# Shaping a minibinder for a YhbY family protein

The surface this binder covers is made of two helices and nearby loops on a YhbY family putative RNA-binding protein from Bombilactobacillus. The binder is a helical miniprotein of 73 residues. All structures and binding outcomes here come from computer models, with nothing measured.

Target sequence: MLNKQQQRFLKKRAQKLPASLQIGKNGLAVTNLEQLQQQLNNQELVKVSVLQNAIVSPIDVITAVQNFDRRILKIQAIGRVIVFYKRAPQKAKRNLSLEVDQIR

Starting binder: SRAEEPELLAILARLIQRNRNGEEGSEENDRDKAELRKMRGSALKRRALEEEGRAASERDRRVVRAALRIISQ

The predicted pose of the binder on its target:
């Protein structure tokens, strides 16, 4: 579990992060969940944009993502933008999570 | 119902991943299949049919088709 300082660190890191996954008019699909997981496995922090024309809500996306992979944490949800965090399963891919682990 | 669609998609994604990884014998896979048996409604069946049509491969499509048979029971 992330403590308050670790969450604050991740929120600050996410401020400059561009959305690397958009969910649009075609709604949420299995491929979106797989793509998000693959990005998190490599980058550990991902920003998702639920476009205004999407037929799904940000809450639906959060629910599906967390049900799909319980190791994915929601860091922030503001409007239609969601930030997710996951410690990479491969140790060689752990960069951000190593920084997070040093925060007390 | 529509409230179960996020859960359905999550289960389908996990079933596909376990099939690709040779992990279909796991207890988690059995629990997901049991959860599918509880799902009812034409909306969930329609959503699963959409995922079958969107499947990335015939292998993935077969996994979704098998899940559809569970929902229909």

Substitutions always refer to the binder, and target residues are marked as such. Each candidate is made from the current lead, initially the starting binder, and compared with it.

## 1. Q17Y/R54H

Would Q17Y/R54H make predicted binding worse or better? Much worse. Q17, in helix 1, hydrogen-bonds to target Q37 and rests against target F68, while R54 in helix 3 only grazes the target. The candidate has no reliable bound model. A bulky tyrosine may not fit the glutamine's place, though the histidine could also contribute.

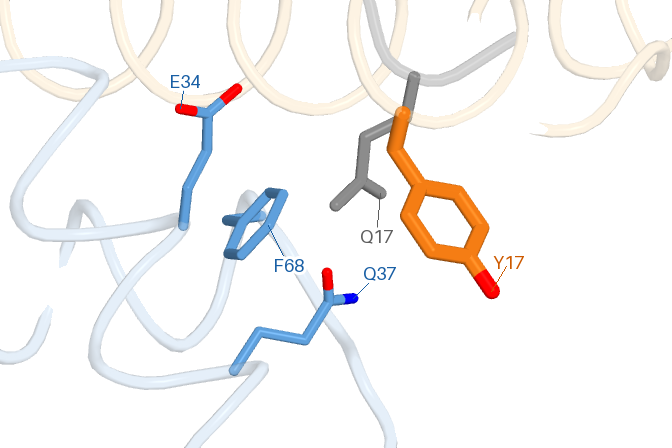
Q17Y near target E34, Q37 and F68, with the old side chain gray, the new one orange and target residues blue. Dashes in these pictures mark polar contacts in a single prediction; only those that persist from model to model count as bonds in the text.

## 2. A10G/N19G

Does modelled binding get worse or better with A10G/N19G? Better, and this becomes the current lead. A10 in helix 1 lies against target N67 and F68, which glycine only brushes; position 19 makes no lasting contact. The binder gains hydrogen bonds to target N67 from R14 and the I11 backbone, and R54 settles against target A29. Helix 1 may sit a little differently, but neither substitution can be credited alone.

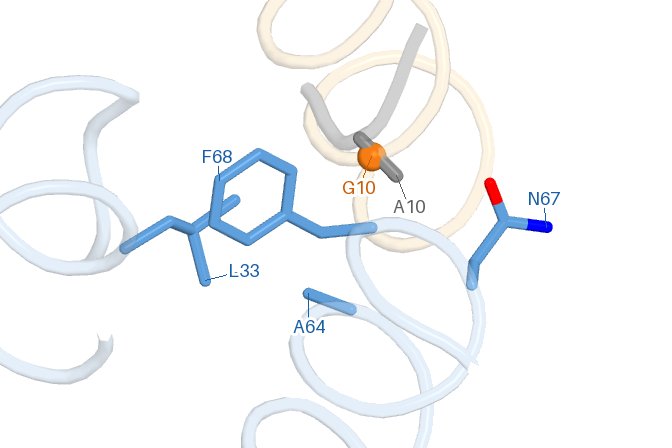
A10G beside target L33, A64, N67 and F68.

## 3. P6A/E58P

Is predicted binding impaired by P6A/E58P? Yes, it is. Alanine at position 6 of helix 1 keeps proline's contacts with target D60, T63 and A64, and position 58 in helix 4 stays off the interface. The I11 backbone loses its hydrogen bond to target N67, which may account for the decline.

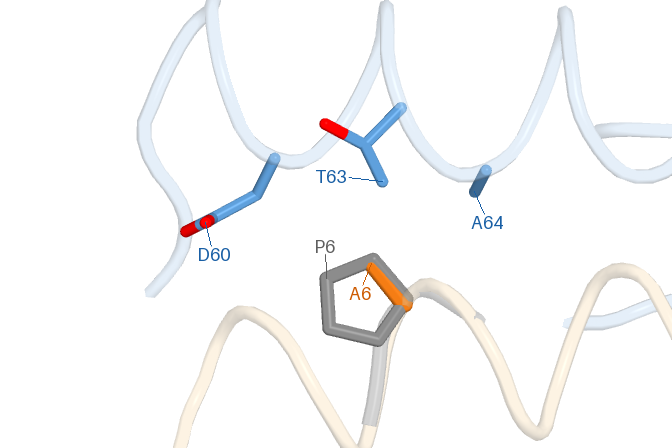
P6A against target D60, T63 and A64.

## 4. P6E/A13L/R47Q

With P6E/A13L/R47Q, is the binder expected to become less sticky toward the target? Yes, far less, and no convincing complex emerges. Glutamate would bring negative charge near target D60. Leucine could crowd the spot where A13 meets target V30 and F68, and glutamine may not reach the backbone of target L28, which R47 hydrogen-bonds from helix 3. Any of these could be responsible.

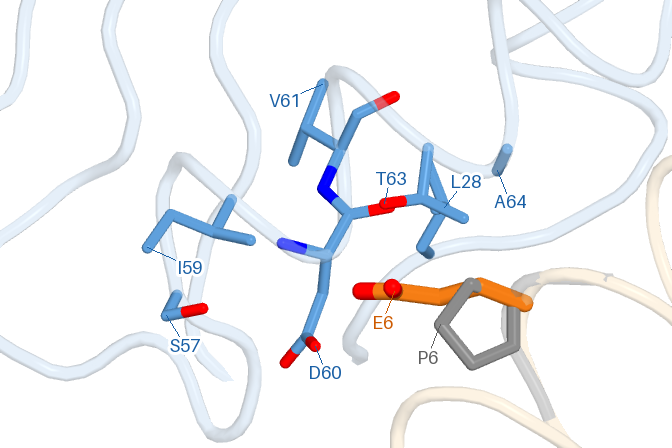
P6E laid onto the earlier design's pose, near target D60, T63 and A64.

## 5. P6A/G10A

Would P6A/G10A weaken or strengthen binding in the model? It weakens it. A10 regains contact with target N67 and F68, but A6 now touches only target A64, letting go of target D60 and T63. The I11 hydrogen bond and the R54 contact also disappear, so the restored packing apparently does not cover the losses.

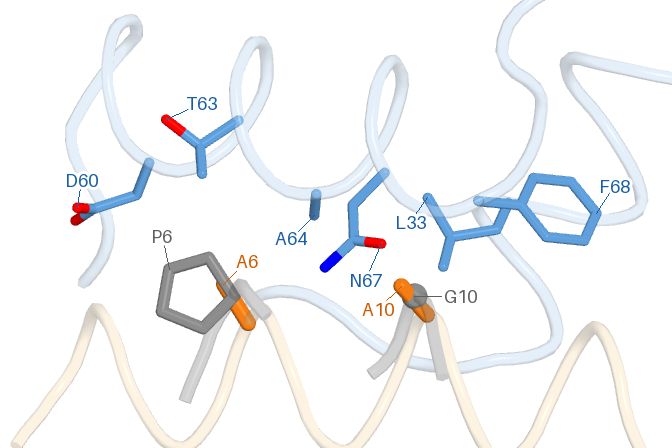
P6A and G10A with target D60, T63, A64, N67 and F68.

## 6. D30R/K45L

Does predicted binding get worse or better with D30R/K45L? Most likely neither, and the current lead stays. Position 30 in helix 2 and position 45 in helix 3 have no stable target contact before or after, which probably explains why such different chemistry matters so little.

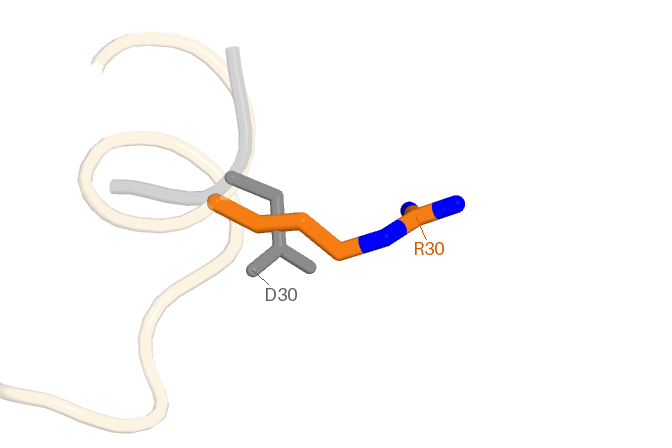
D30R, with no target residue close enough to draw.

## 7. P6A/G10A/D30R

Is modelled binding impaired by P6A/G10A/D30R? Yes. As in candidate 5, A10 meets target N67 and F68 while A6 keeps only target A64; R30 remains away from the interface. R2 picks up target D60, but the R54 contact and both hydrogen bonds gained in candidate 2 vanish. Adding D30R does not rescue the pair.

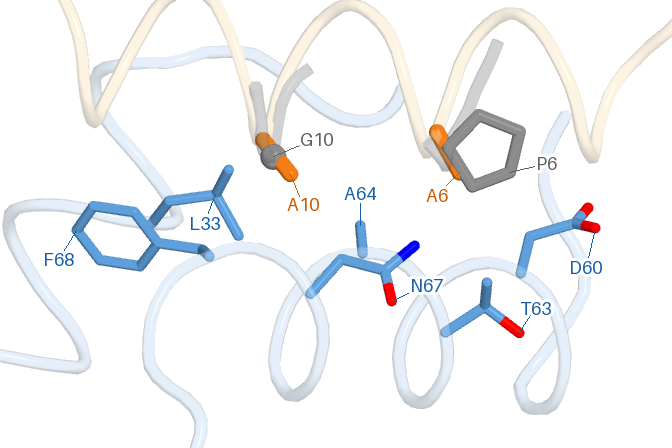
G10A and P6A beside target D60, T63, A64, N67 and F68.

## 8. P6D/R54K

With P6D/R54K, is the binder predicted to lose its grip? Yes, by a wide margin. Aspartate keeps proline's neighbors but sets its negative charge close to target D60, and K54 scarcely reaches target A29. Two hydrogen bonds to target N67 go, although R2 and E7 make new contacts. Charge repulsion is a plausible cause and would fit candidate 4 too.

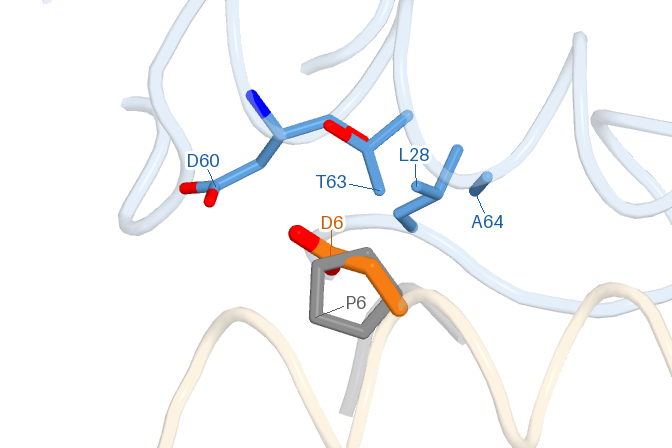
P6D near target L28, D60, T63 and A64.

## 9. P6A/E7I/K45L

Would P6A/E7I/K45L make predicted binding worse or better? Better, and this becomes the current lead. A6 holds target D60, T63 and A64, and I7 in helix 1 leans on target N67, which glutamate hardly touched. L45 stays off the interface.

L12 now meets target V30, and E52 in helix 3 meets target A29 and V30. This packing seems to outweigh lost hydrogen bonds from I11, R14 and R47. Since P6A and K45L have appeared without a gain, E7I is a likely contributor, though it is never tested alone.

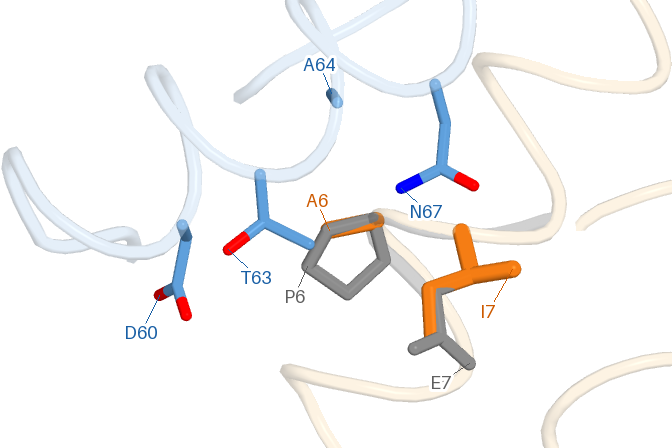
P6A and E7I against target D60, T63, A64 and N67.

## 10. G10A/E58P/I71V

Does computed binding get worse or better with G10A/E58P/I71V? Better, so this takes over as the current lead. The A10 methyl group nestles against target A64, N67 and F68, where glycine made only glancing contact. A6 lets go of target D60, and I7 of target N67. Positions 58 and 71 in helix 4 make no lasting contact.

Filling the small gap at position 10 may help, but G10A also appears in candidates 5 and 7, so any benefit seems to depend on the surrounding sequence.

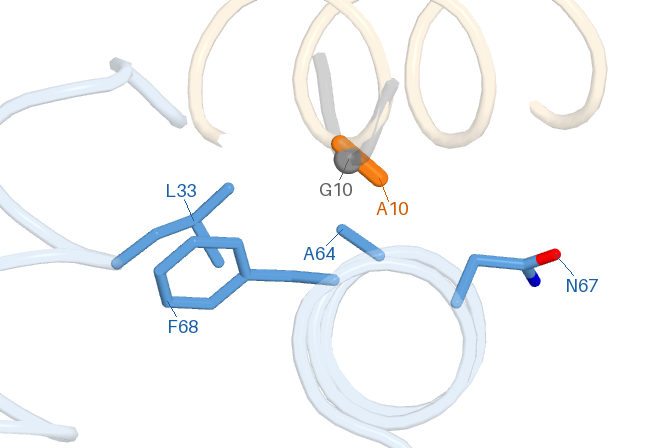
G10A among target L33, A64, N67 and F68.

## 11. A3E/A10S/L12I

Is predicted binding impaired by A3E/A10S/L12I? Yes, severely. In helix 1, S10 keeps alanine's neighbors and I12 still touches target V30. E3 grazes the acidic target D60, and E52 loses target A29. These modest shifts hardly explain the drop; one possibility is the cost of burying serine's hydroxyl beside target F68.

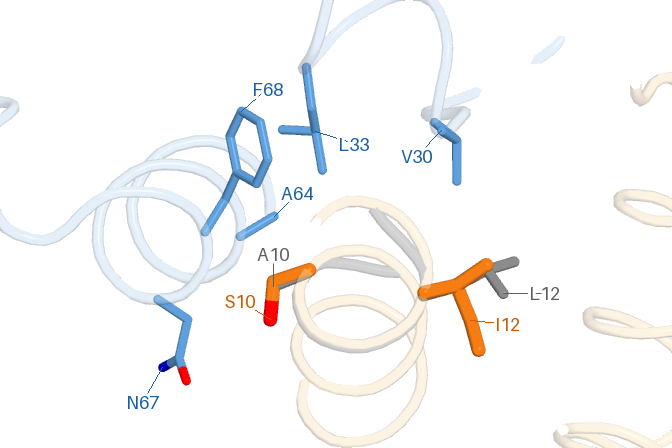
A10S and L12I near target V30, A64, N67 and F68.

## 12. A10Q/I16V/Q17M

With A10Q/I16V/Q17M, is the binder expected to be less sticky? Yes, much less, with no dependable bound arrangement. Glutamine is probably too large for the space A10 occupies, and methionine cannot reproduce the Q17 hydrogen bond to target Q37. I16, also in helix 1, only skims target V30 and E34 in the current lead.

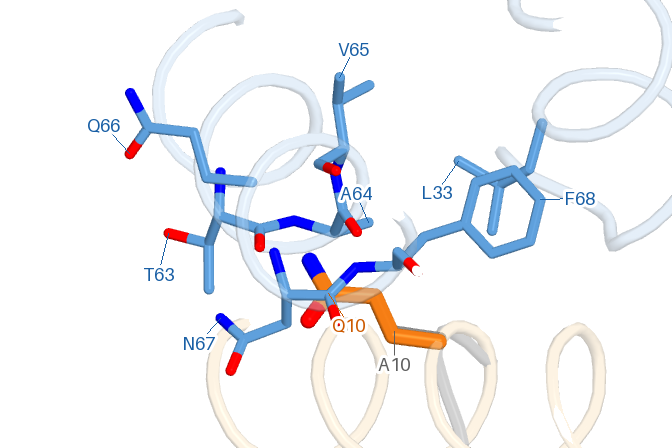
A10Q laid onto the earlier design's pose, among target L33, A64, N67 and F68.

## 13. A3K/R14N/R20G

Would A3K/R14N/R20G hurt or help predicted binding? It hurts greatly, and the model cannot place the binder with confidence. A3 is peripheral, but R14 hydrogen-bonds to the backbone of target N67 and lies against target F68, while R20 forms a salt bridge with target E34. Asparagine likely lacks the reach, and glycine has no side chain to pair with an acid.

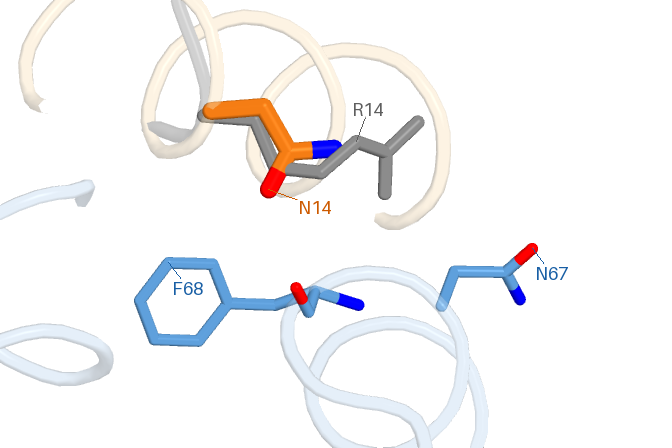
R14N laid onto the earlier design's pose, beside target N67 and F68.

## 14. A10S/E52N

Does modelled binding get worse or better with A10S/E52N? Far worse. Serine again keeps alanine's contacts. E52 lies across target A29 and V30 and hydrogen-bonds to the latter's backbone, whereas the shorter asparagine loses that bond and barely reaches either. Lost reach may matter, though A10S, shared with candidate 11, is also suspect.

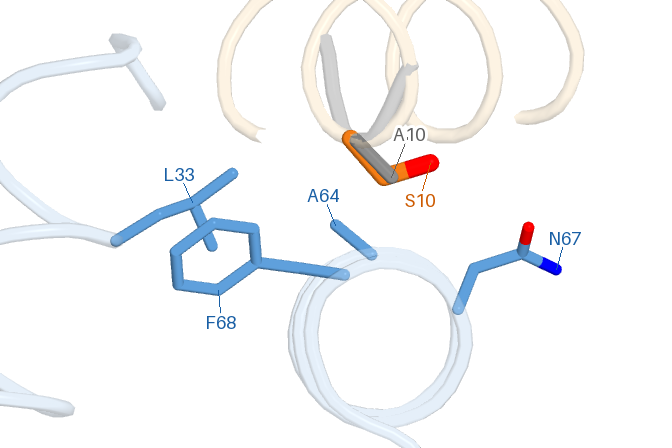
A10S beside target L33, A64, N67 and F68.

## 15. L9I/A10L

Is computed binding impaired by L9I/A10L? Yes, heavily, and the binder docks differently. Position 9 in helix 1 leaves target L28 and only brushes target N67. L10 lands on target D60, away from alanine's site at target A64, N67 and F68. Leucine may be too big for that site, although the branching of I9 could also disturb the fit.

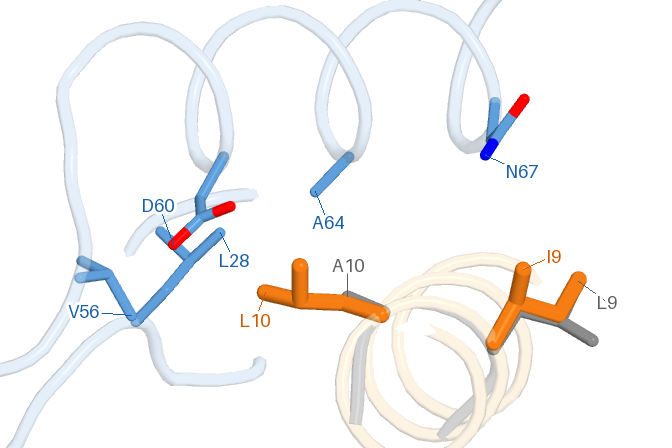
A10L and L9I, with the old binder laid onto the new pose, near target L28, D60, A64 and N67.

## 16. L12A/Q17M/E52Q

With L12A/Q17M/E52Q, is the binder predicted to hold on less well? Yes, far less well. A12 nearly loses target V30. M17 touches target E34, Q37 and F68 but forms no hydrogen bond, while Q52 keeps the bond to the target V30 backbone without glutamate's packing. A10 also loses target A64. New contacts from R2 and L9 apparently cannot compensate.

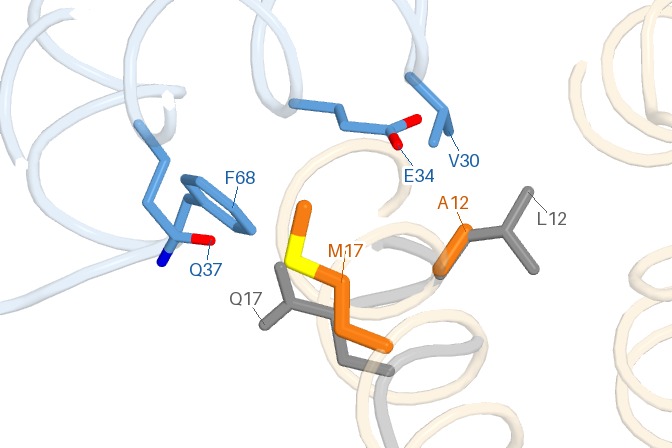
Q17M and L12A near target V30, E34, Q37 and F68.

## 17. L12R/R14H/R20N

Would L12R/R14H/R20N make predicted binding worse or better? Much worse, with no trustworthy complex. Arginine would put a charge against the nonpolar target V30, histidine may not reach the backbone of target N67, and neutral asparagine cannot form the salt bridge with target E34. Their separate effects are unknown.

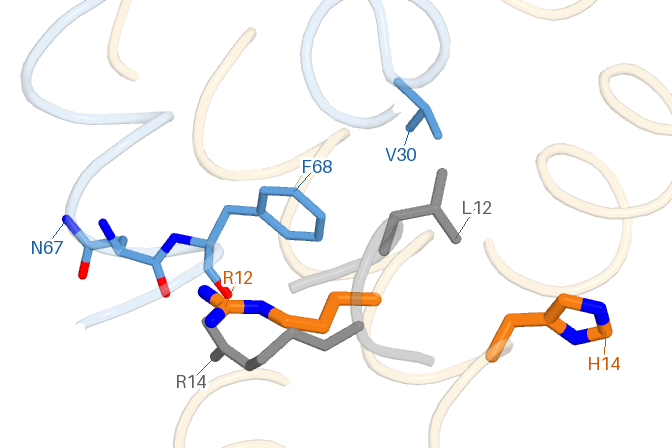
R14H and L12R laid onto the earlier design's pose, near target V30, N67 and F68.

## The resulting design

Candidate 10 is the best overall, with a confidently modelled interface and much better predicted binding than the start. It carries P6A/E7I/N19G/K45L/E58P/I71V, with position 10 back at alanine.

Final binder: SRAEEAILLAILARLIQRGRNGEEGSEENDRDKAELRKMRGSALLRRALEEEGRAASPRDRRVVRAALRIVSQ

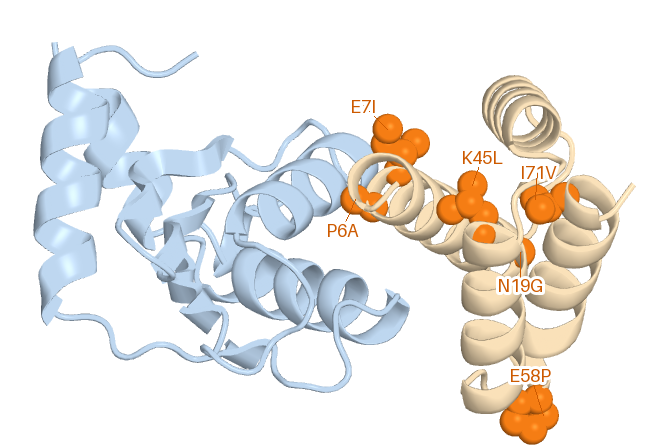
The whole final complex, with the target pale blue, the binder pale orange and side chains that differ from the start as orange spheres.

## What this target wants

The predictions favor a binder whose first helix carries most of the interface. Small residues suit its close approaches: A6 against target T63 and A64, A10 against target A64, N67 and F68, and A13 against target V30 and F68. Proline at 6 and glycine at 10 also serve in some sequences. Leucines at 9 and 12 cover the nonpolar target L28 and V30.

Long polar side chains supply the anchors. R14 bonds to the backbone of target N67, Q17 to target Q37 and R20 to target E34, while R2 reaches the backbone of target I55. From helix 3, E52 adds packing and a backbone hydrogen bond at target V30.

The models argue against an acid at position 6 near target D60, a bulky or polar residue at 10, a smaller or charged one at 12, and shortening or replacing the anchors at 14, 17, 20 and 52. Because every candidate combines substitutions, these preferences are inferred from groups of changes and may shift with the rest of the sequence.